# Interface edits in a minibinder against a Peribacillus recombinase family protein

The target was a recombinase family protein from Peribacillus, possibly a single domain of it. The site considered here comprised a β-strand, neighbouring helices and nearby loops.

Target sequence: MLIKTVAIYNRISRDNNESEDVLLNHRTITKRLCESKSYKYKLYEEIESGGKFEERKVLLQLLKDIAQGLYDGLVVVELSRIARDNLYSQMIAKVLEENDVPIITPSRIFNLNDESDRFMFDVSLTFI

The starting design was a 64-residue minibinder that could not be placed reliably on the target.

Starting binder sequence: MKVYIYKTKDGYWVIYFKDKDGNEFIGAIPAELVKDVEHILDIARKVLIHLGYDLEEVEFIVNN

In silico complex, binder last:
Amino acid sequence: MLIKTVAIYNRISRDNNESEDVLLNHRTITKRLCESKSYKYKLYEEIESGGKFEERKVLLQLLKDIAQGLYDGLVVVELSRIARDNLYSQMIAKVLEENDVPIITPSRIFNLNDESDRFMFDVSLTFI
Amino acid sequence: MKVYIYKTKDGYWVIYFKDKDGNEFIGAIPAELVKDVEHILDIARKVLIHLGYDLEEVEFIVNN
Repeated sequence: MLIKTVAIYNRISRDNNESEDVLLNHRTITKRLCESKSYKYKLYEEIESGGKFEERKVLLQLLKDIAQGLYDGLVVVELSRIARDNLYSQMIAKVLEENDVPIITPSRIFNLNDESDRFMFDVSLTFI
Repeated sequence: MKVYIYKTKDGYWVIYFKDKDGNEFIGAIPAELVKDVEHILDIARKVLIHLGYDLEEVEFIVNN
């Protein structure tokens, strides 16, 4: 698969006492990854305050954009940033699978239509 | 480059821009974490500097 245009998703949560420094760090890592691969990107960032569904405005817009076919891949700093989201992780996985959009991390690319990669995503939900 | 800053009905400040190379940014911050317009402008400037943009080439468009 040729990957040219990606979405980057970075989030921090005030509930977890994550500072703005964490967001800056993740922004650097993901932008640098895209630059090294010559991906054109849209950077989606949000600060999460409560974990409620309506408080994920940027995530919901991202999922809508993915479903419209705008992206060849979704870049995150690590798989757990998507998989640890108990309320939204299965919704995210479903949208990615249905639209054939891989998850791209610094370490590797995960295709959720691959049984092994889907297992790794699901296991990440349980290893906290 | 135009950088859009606006407050949503559901209580977020949004920063949005697209550069000349076609790369885009969209970020949202709960309005309860932002004191005023000068504060969200400071946040936007820090984002732009961190991403490597020249502030002299930026025009802020603020709608609240």

All structures and effects came from computation, and none was measured by experiment. Each variant was made from, and compared with, the best design up to that point, called the baseline. Edits always refer to binder residues.

## 1. D10→N

For the D10→N variant, predicted affinity fell relative to the baseline. The edit removed a negative charge from a binder loop. Neither design had a well-defined pose, so contacts could not explain the decline, and D10 was retained.

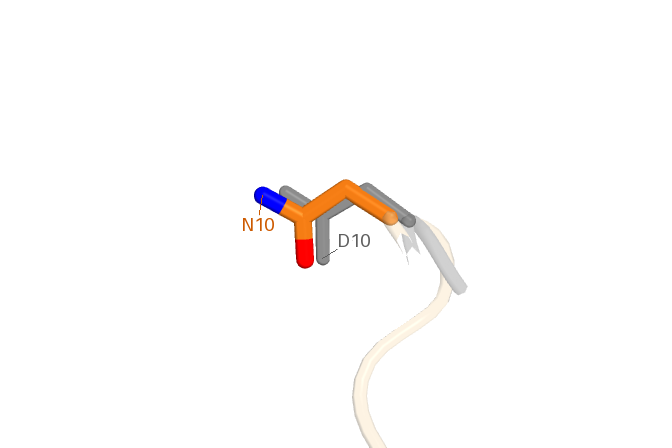
D10→N, with the old binder overlaid on the new pose and the old side chain in gray and the new in orange; target residues, blue in close-ups, were too distant to draw. Each close-up shows one of several predicted models, with close polar atoms joined by dashes; the description keeps to bonds found in a majority of the models.

## 2. L51→I

Introduced into the first helix, L51→I was a setback for predicted binding. Isoleucine is as hydrophobic as leucine but branches nearer the backbone. Placement was uncertain with either residue, leaving the cause unknown. L51 stayed.

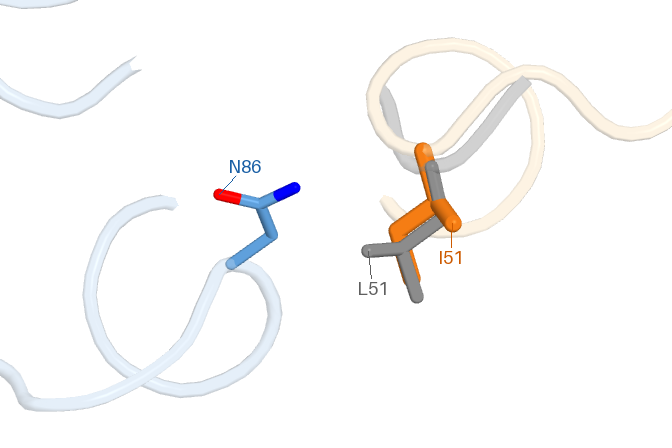
L51→I near target N86, with the old binder overlaid on the new pose.

## 3. G27→S

G27→S in the third strand disfavored modelled binding. It added a small polar side chain where there had been none, but no dependable pose emerged to interpret. Glycine was kept.

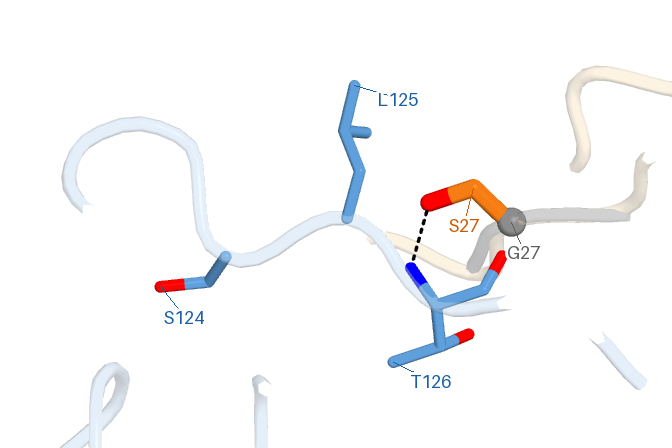
G27→S near target S124, L125 and T126, with the old binder overlaid on the new pose.

## 4. V47→I

With V47→I, predicted affinity rose. The binder now took a defined position, with its third strand paired to the target strand and I47, in its first helix, grazing target R27. So light a contact hardly explained the gain, although the extra carbon may have improved the helix's packing. This variant became the baseline.

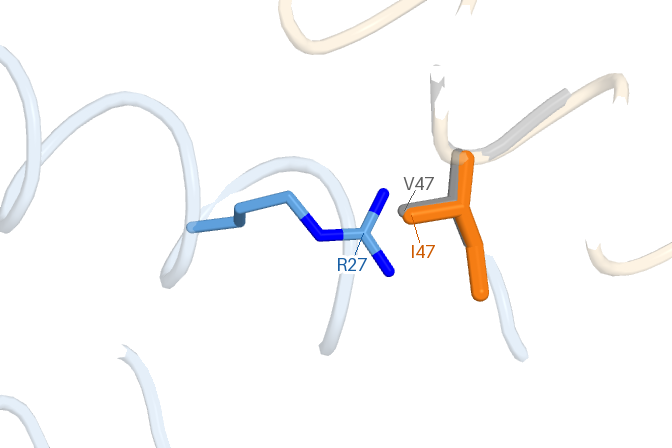
V47→I beside target R27.

## 5. F25→Y

In this background, F25→Y was a major setback for predicted binding. Binder F25, in the third strand, had rested against target L43 and E45. Adding a hydroxyl to the ring left no reliable pose, for reasons the contacts did not reveal. The edit was not carried forward.

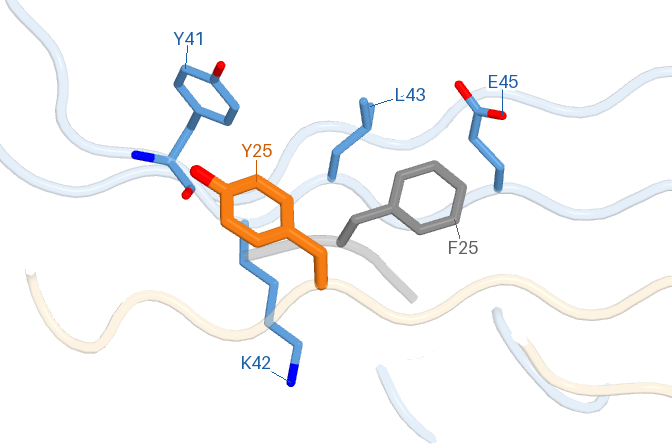
F25→Y overlaid on the earlier pose, with target Y41, K42, L43 and E45.

## 6. E24→V and I47→L

Together, E24→V and I47→L disfavored computed binding. Binder E24 had formed backbone hydrogen bonds with target Y41 and L43 and lain against target K42, while binder I47 had brushed target R27. The pose became uncertain. Losing an acid beside a lysine could have mattered, but the edits were not separated, and both were dropped.

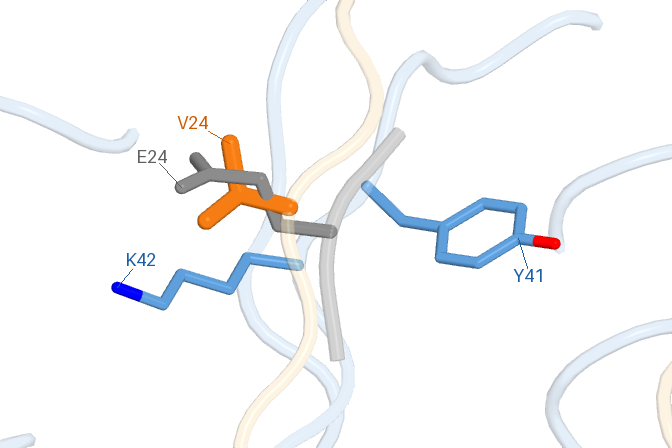
E24→V overlaid on the earlier pose, with target Y41 and K42.

## 7. I26→L

For the I26→L variant, predicted affinity fell sharply. Binder I26 had sat against target K42 and Y44, its backbone hydrogen-bonded to target L43 and E45. With leucine, no pose could be trusted. Leucine generally favors strands less than isoleucine does, which may have unsettled a marginal interface. The baseline was unchanged.

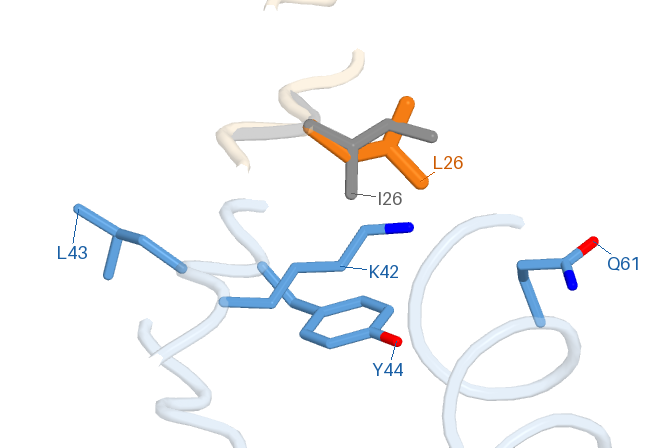
I26→L overlaid on the earlier pose, with target K42, L43, Y44 and Q61.

## 8. I26→L and I43→R

Introduced together, I26→L and I43→R were an improvement for predicted binding. L26 reproduced the packing and backbone bonds of I26. In the binder helix, I43 had made no consistent target contact, whereas R43 formed a salt bridge with target E20, despite lying near the positive target R14. Binder I29 also gained contact with target I47, and binder H50 with target T28.

Because I26→L alone had scored poorly, the comparison credited the recovery to arginine, probably through its pairing with E20. It did not show that leucine itself helped. Both edits entered the baseline.

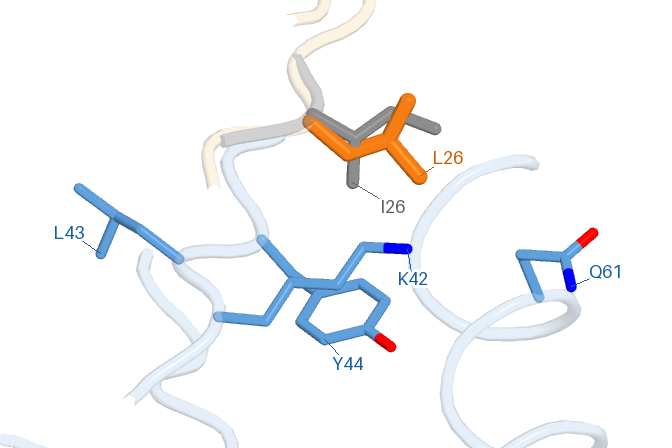
I26→L with target K42, L43, Y44 and Q61.

## 9. G27→N

G27→N within the paired strand strongly disfavored predicted binding. Binder G27 had made only glancing contact with target E45 and V58, and asparagine left the placement unresolved. Since serine had also lowered the prediction, there may have been little room for a side chain here. G27 remained.

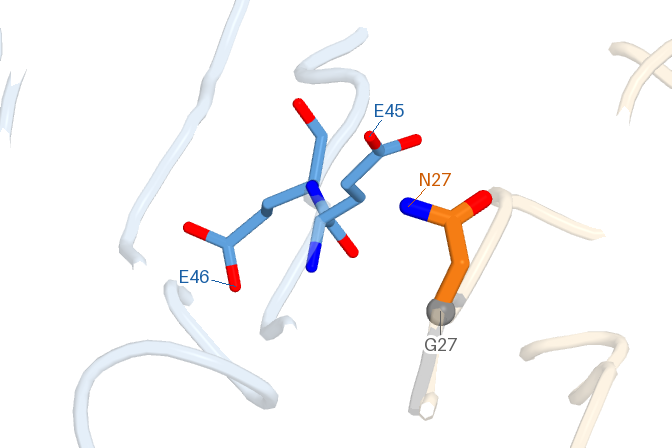
G27→N overlaid on the earlier pose, with target E45 and E46.

## 10. F25→A

For the F25→A variant, computed affinity dropped steeply. Alanine removed the ring that had covered target L43 and E45, and no credible pose remained. The interface probably depended on that broad packing surface. The edit was discarded.

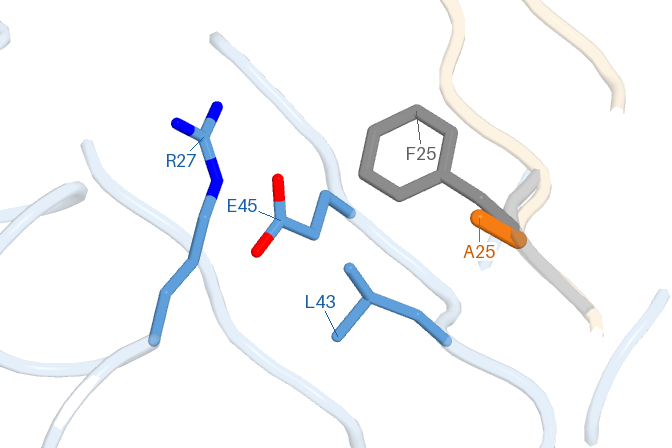
F25→A with target R27, L43 and E45.

## 11. I29→D

Placed in the third strand, I29→D was a large setback for modelled binding. Binder I29 had made a hydrophobic contact with target I47, and with aspartate the pose lost definition. Burying a carboxylate against isoleucine would be costly, which plausibly accounted for the result. I29 was retained.

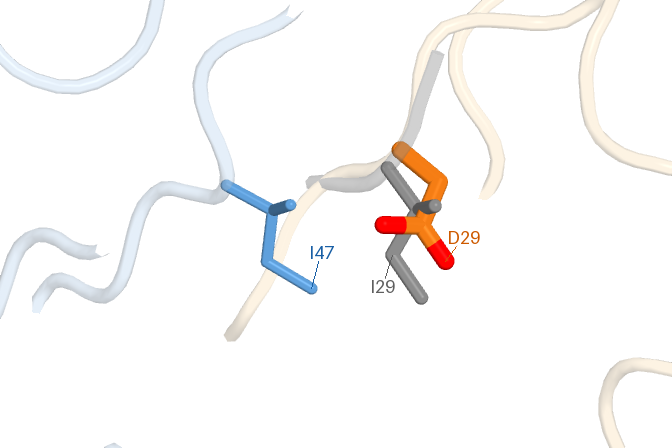
I29→D beside target I47.

## 12. L26→E

L26→E at the interface markedly disfavored predicted binding. Binder L26 had packed against target K42 and Y44 while its backbone paired with the target strand. Glutamate might in principle have attracted the lysine, yet the binder could no longer be placed. The position appeared to need nonpolar packing more than a complementary charge, and L26 stayed.

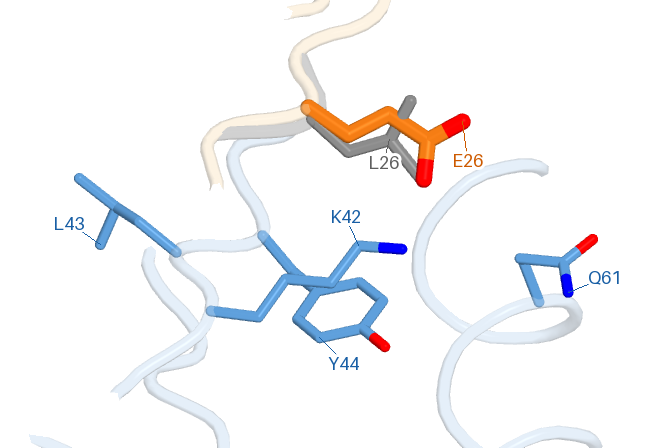
L26→E overlaid on the earlier pose, with target K42, L43, Y44 and Q61.

## 13. N23→F

With N23→F, expected affinity fell far below the baseline. Binder N23, early in the third strand, had lain against target Y41 and hydrogen-bonded to its backbone. A phenylalanine side chain cannot make that bond, which may explain why the pose became unreliable. Asparagine was kept.

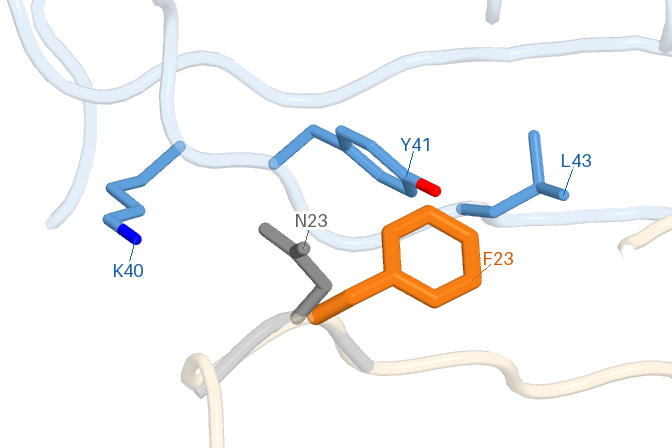
N23→F overlaid on the earlier pose, with target K40, Y41 and L43.

## 14. H50→S

Introduced into the binder helix, H50→S was a large improvement for predicted binding. H50 had packed against target L24, R27 and T28, with hydrogen bonds to R27, T28 and the L24 backbone. Serine kept only a hydrogen bond to R27. Elsewhere, binder D10 no longer lay close to the like-charged target E55.

Fewer contacts thus accompanied a better prediction, possibly because the smaller residue let the binder settle more comfortably against the target helix. This variant became the baseline.

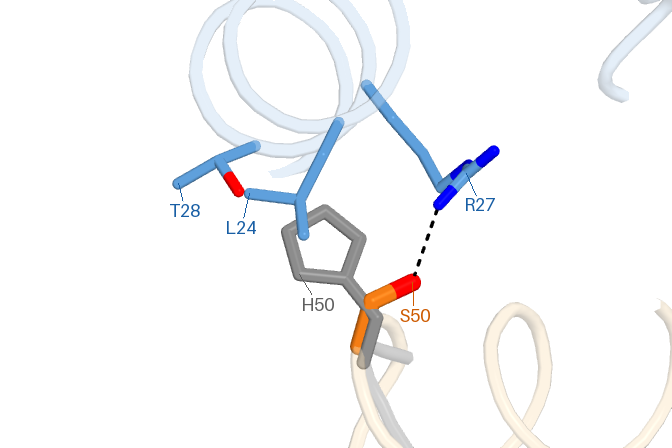
H50→S with target L24, R27 and T28.

## 15. S50→R

S50→R at the same position strongly disfavored modelled binding. Arginine gave up the hydrogen bond to target R27, instead touching target L24 and bonding to target N25 and T28. Binder L51 gained packing on target L43 and a backbone hydrogen bond to target K31, but these did not compensate. As with histidine, bulk may have been the difficulty, compounded by a positive charge near R27. S50 was retained.

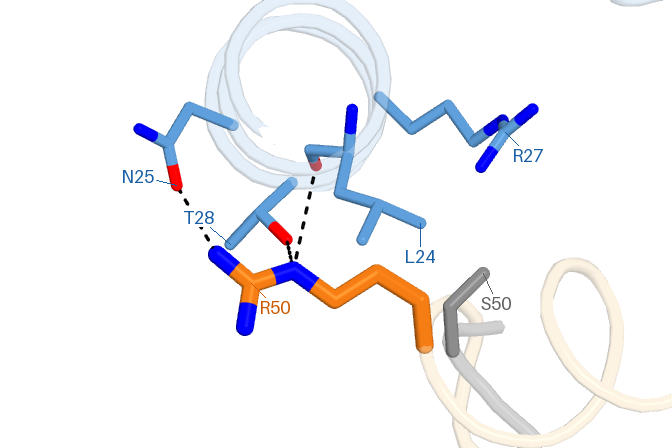
S50→R with target L24, N25, R27 and T28.

## 16. F25→Y

For F25→Y on this baseline, predicted affinity rose. Tyrosine preserved the ring's packing on target L43 and E45 and added a hydrogen bond to E45. Binder R43 also gained packing on target E20, and binder L51 on target L43.

The same edit had been strongly unfavorable in variant 5, before the changes at binder positions 26, 43 and 50. The hydroxyl may have been useful only once the surrounding interface positioned it suitably. Y25 joined the baseline.

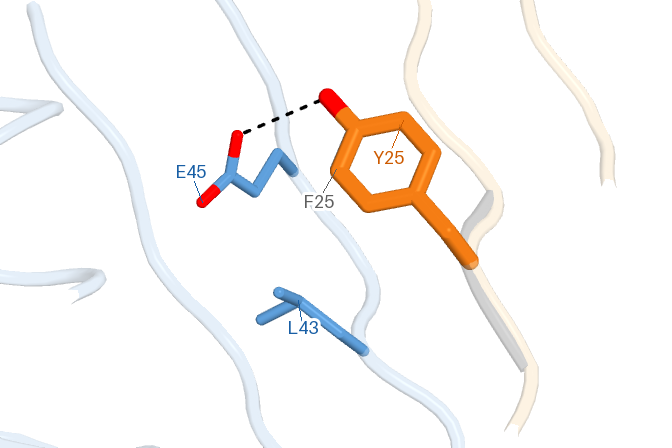
F25→Y with target L43 and E45.

## 17. N23→V

Introduced into this binder, N23→V was a severe setback for computed binding. Asparagine's packing and hydrogen bond at target Y41 gave way to an uncertain pose. Valine is much smaller than phenylalanine and suits strands well, so their shared lack of a polar group was the likelier cause. N23 stayed.

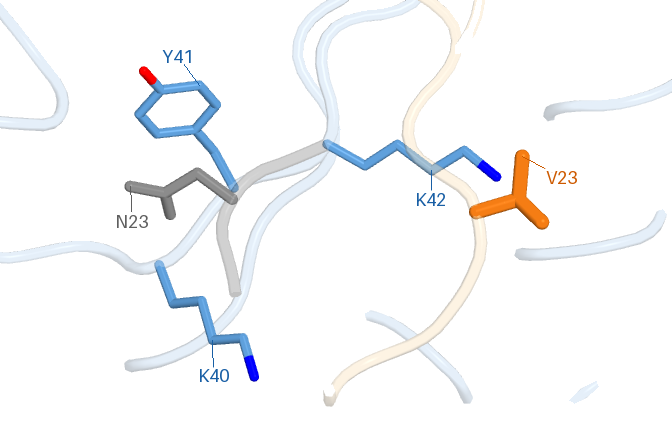
N23→V overlaid on the earlier pose, with target K40, Y41 and K42.

## 18. Y12→M

Y12→M in the second strand had an essentially neutral influence on predicted binding. Binder Y12 had leaned on target K57, whereas methionine lay against target E55, which binder P30 now touched as well. One contact seemed to substitute for another, and the baseline kept tyrosine.

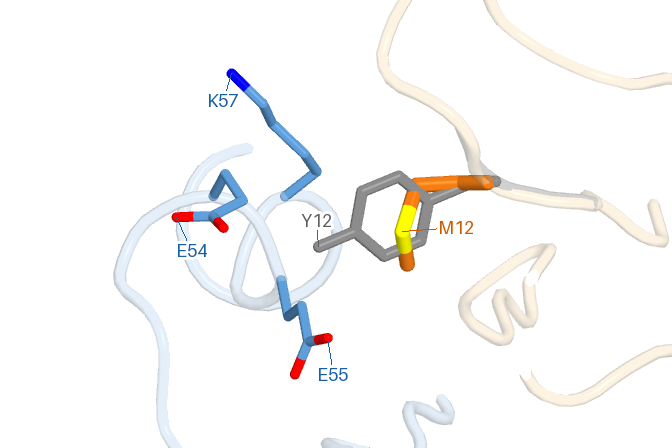
Y12→M with target E54, E55 and K57.

## 19. L51→F

For the L51→F variant, predicted affinity fell substantially. Binder L51 had nestled among target R27, K31 and L43, with a backbone hydrogen bond to K31. Phenylalanine left no dependable pose. Together with the earlier isoleucine result, this suggested that shape mattered here as well as hydrophobicity. L51 was retained.

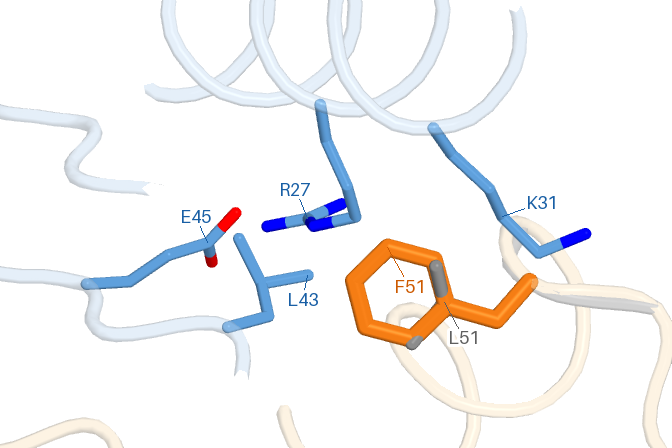
L51→F overlaid on the earlier pose, with target R27, K31, L43 and E45.

## The best design and what the target favored

The best design was variant 16, carrying F25→Y, I26→L, I43→R, V47→I and H50→S. It had a confidently modelled interface and far better predicted binding than the start.

Final binder sequence: MKVYIYKTKDGYWVIYFKDKDGNEYLGAIPAELVKDVEHILDRARKILISLGYDLEEVEFIVNN

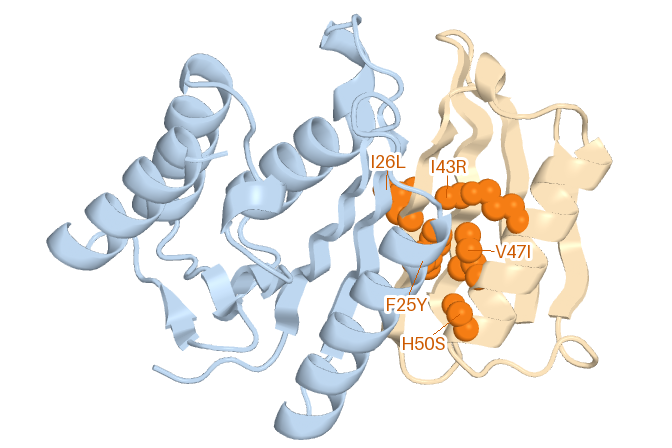
The final complex, with the target in pale blue, the binder in pale orange and side chains that differ from the start as orange spheres.

The predictions favored an interface built on strand pairing, with the backbones of binder E24, L26 and A28 bonded to target Y41, L43, E45 and I47. Along this strand, binder position 23 suited an amide able to bond to the target Y41 backbone. Position 25 needed an aromatic ring over target L43 and E45, with tyrosine preferred only in the later background. Positions 26 and 29 called for nonpolar side chains, the former against target K42 and Y44 and the latter against target I47. Position 27 was best left as glycine.

In the binder helix, the predictions favored arginine at 43 opposite target E20, isoleucine at 47 and a small polar residue at 50 beside target R27, and leucine at 51. Further salt bridges joined binder D10, E24 and E32 to target K57, K42 and K52, respectively, although their individual contributions were not established. Binder position 12 tolerated methionine.

The binder changes to avoid, by these predictions, were nonpolar residues at 23, loss of the ring at 25, acids at 26 or 29, added side chains at 27, bulk at 50, and isoleucine or phenylalanine at 51.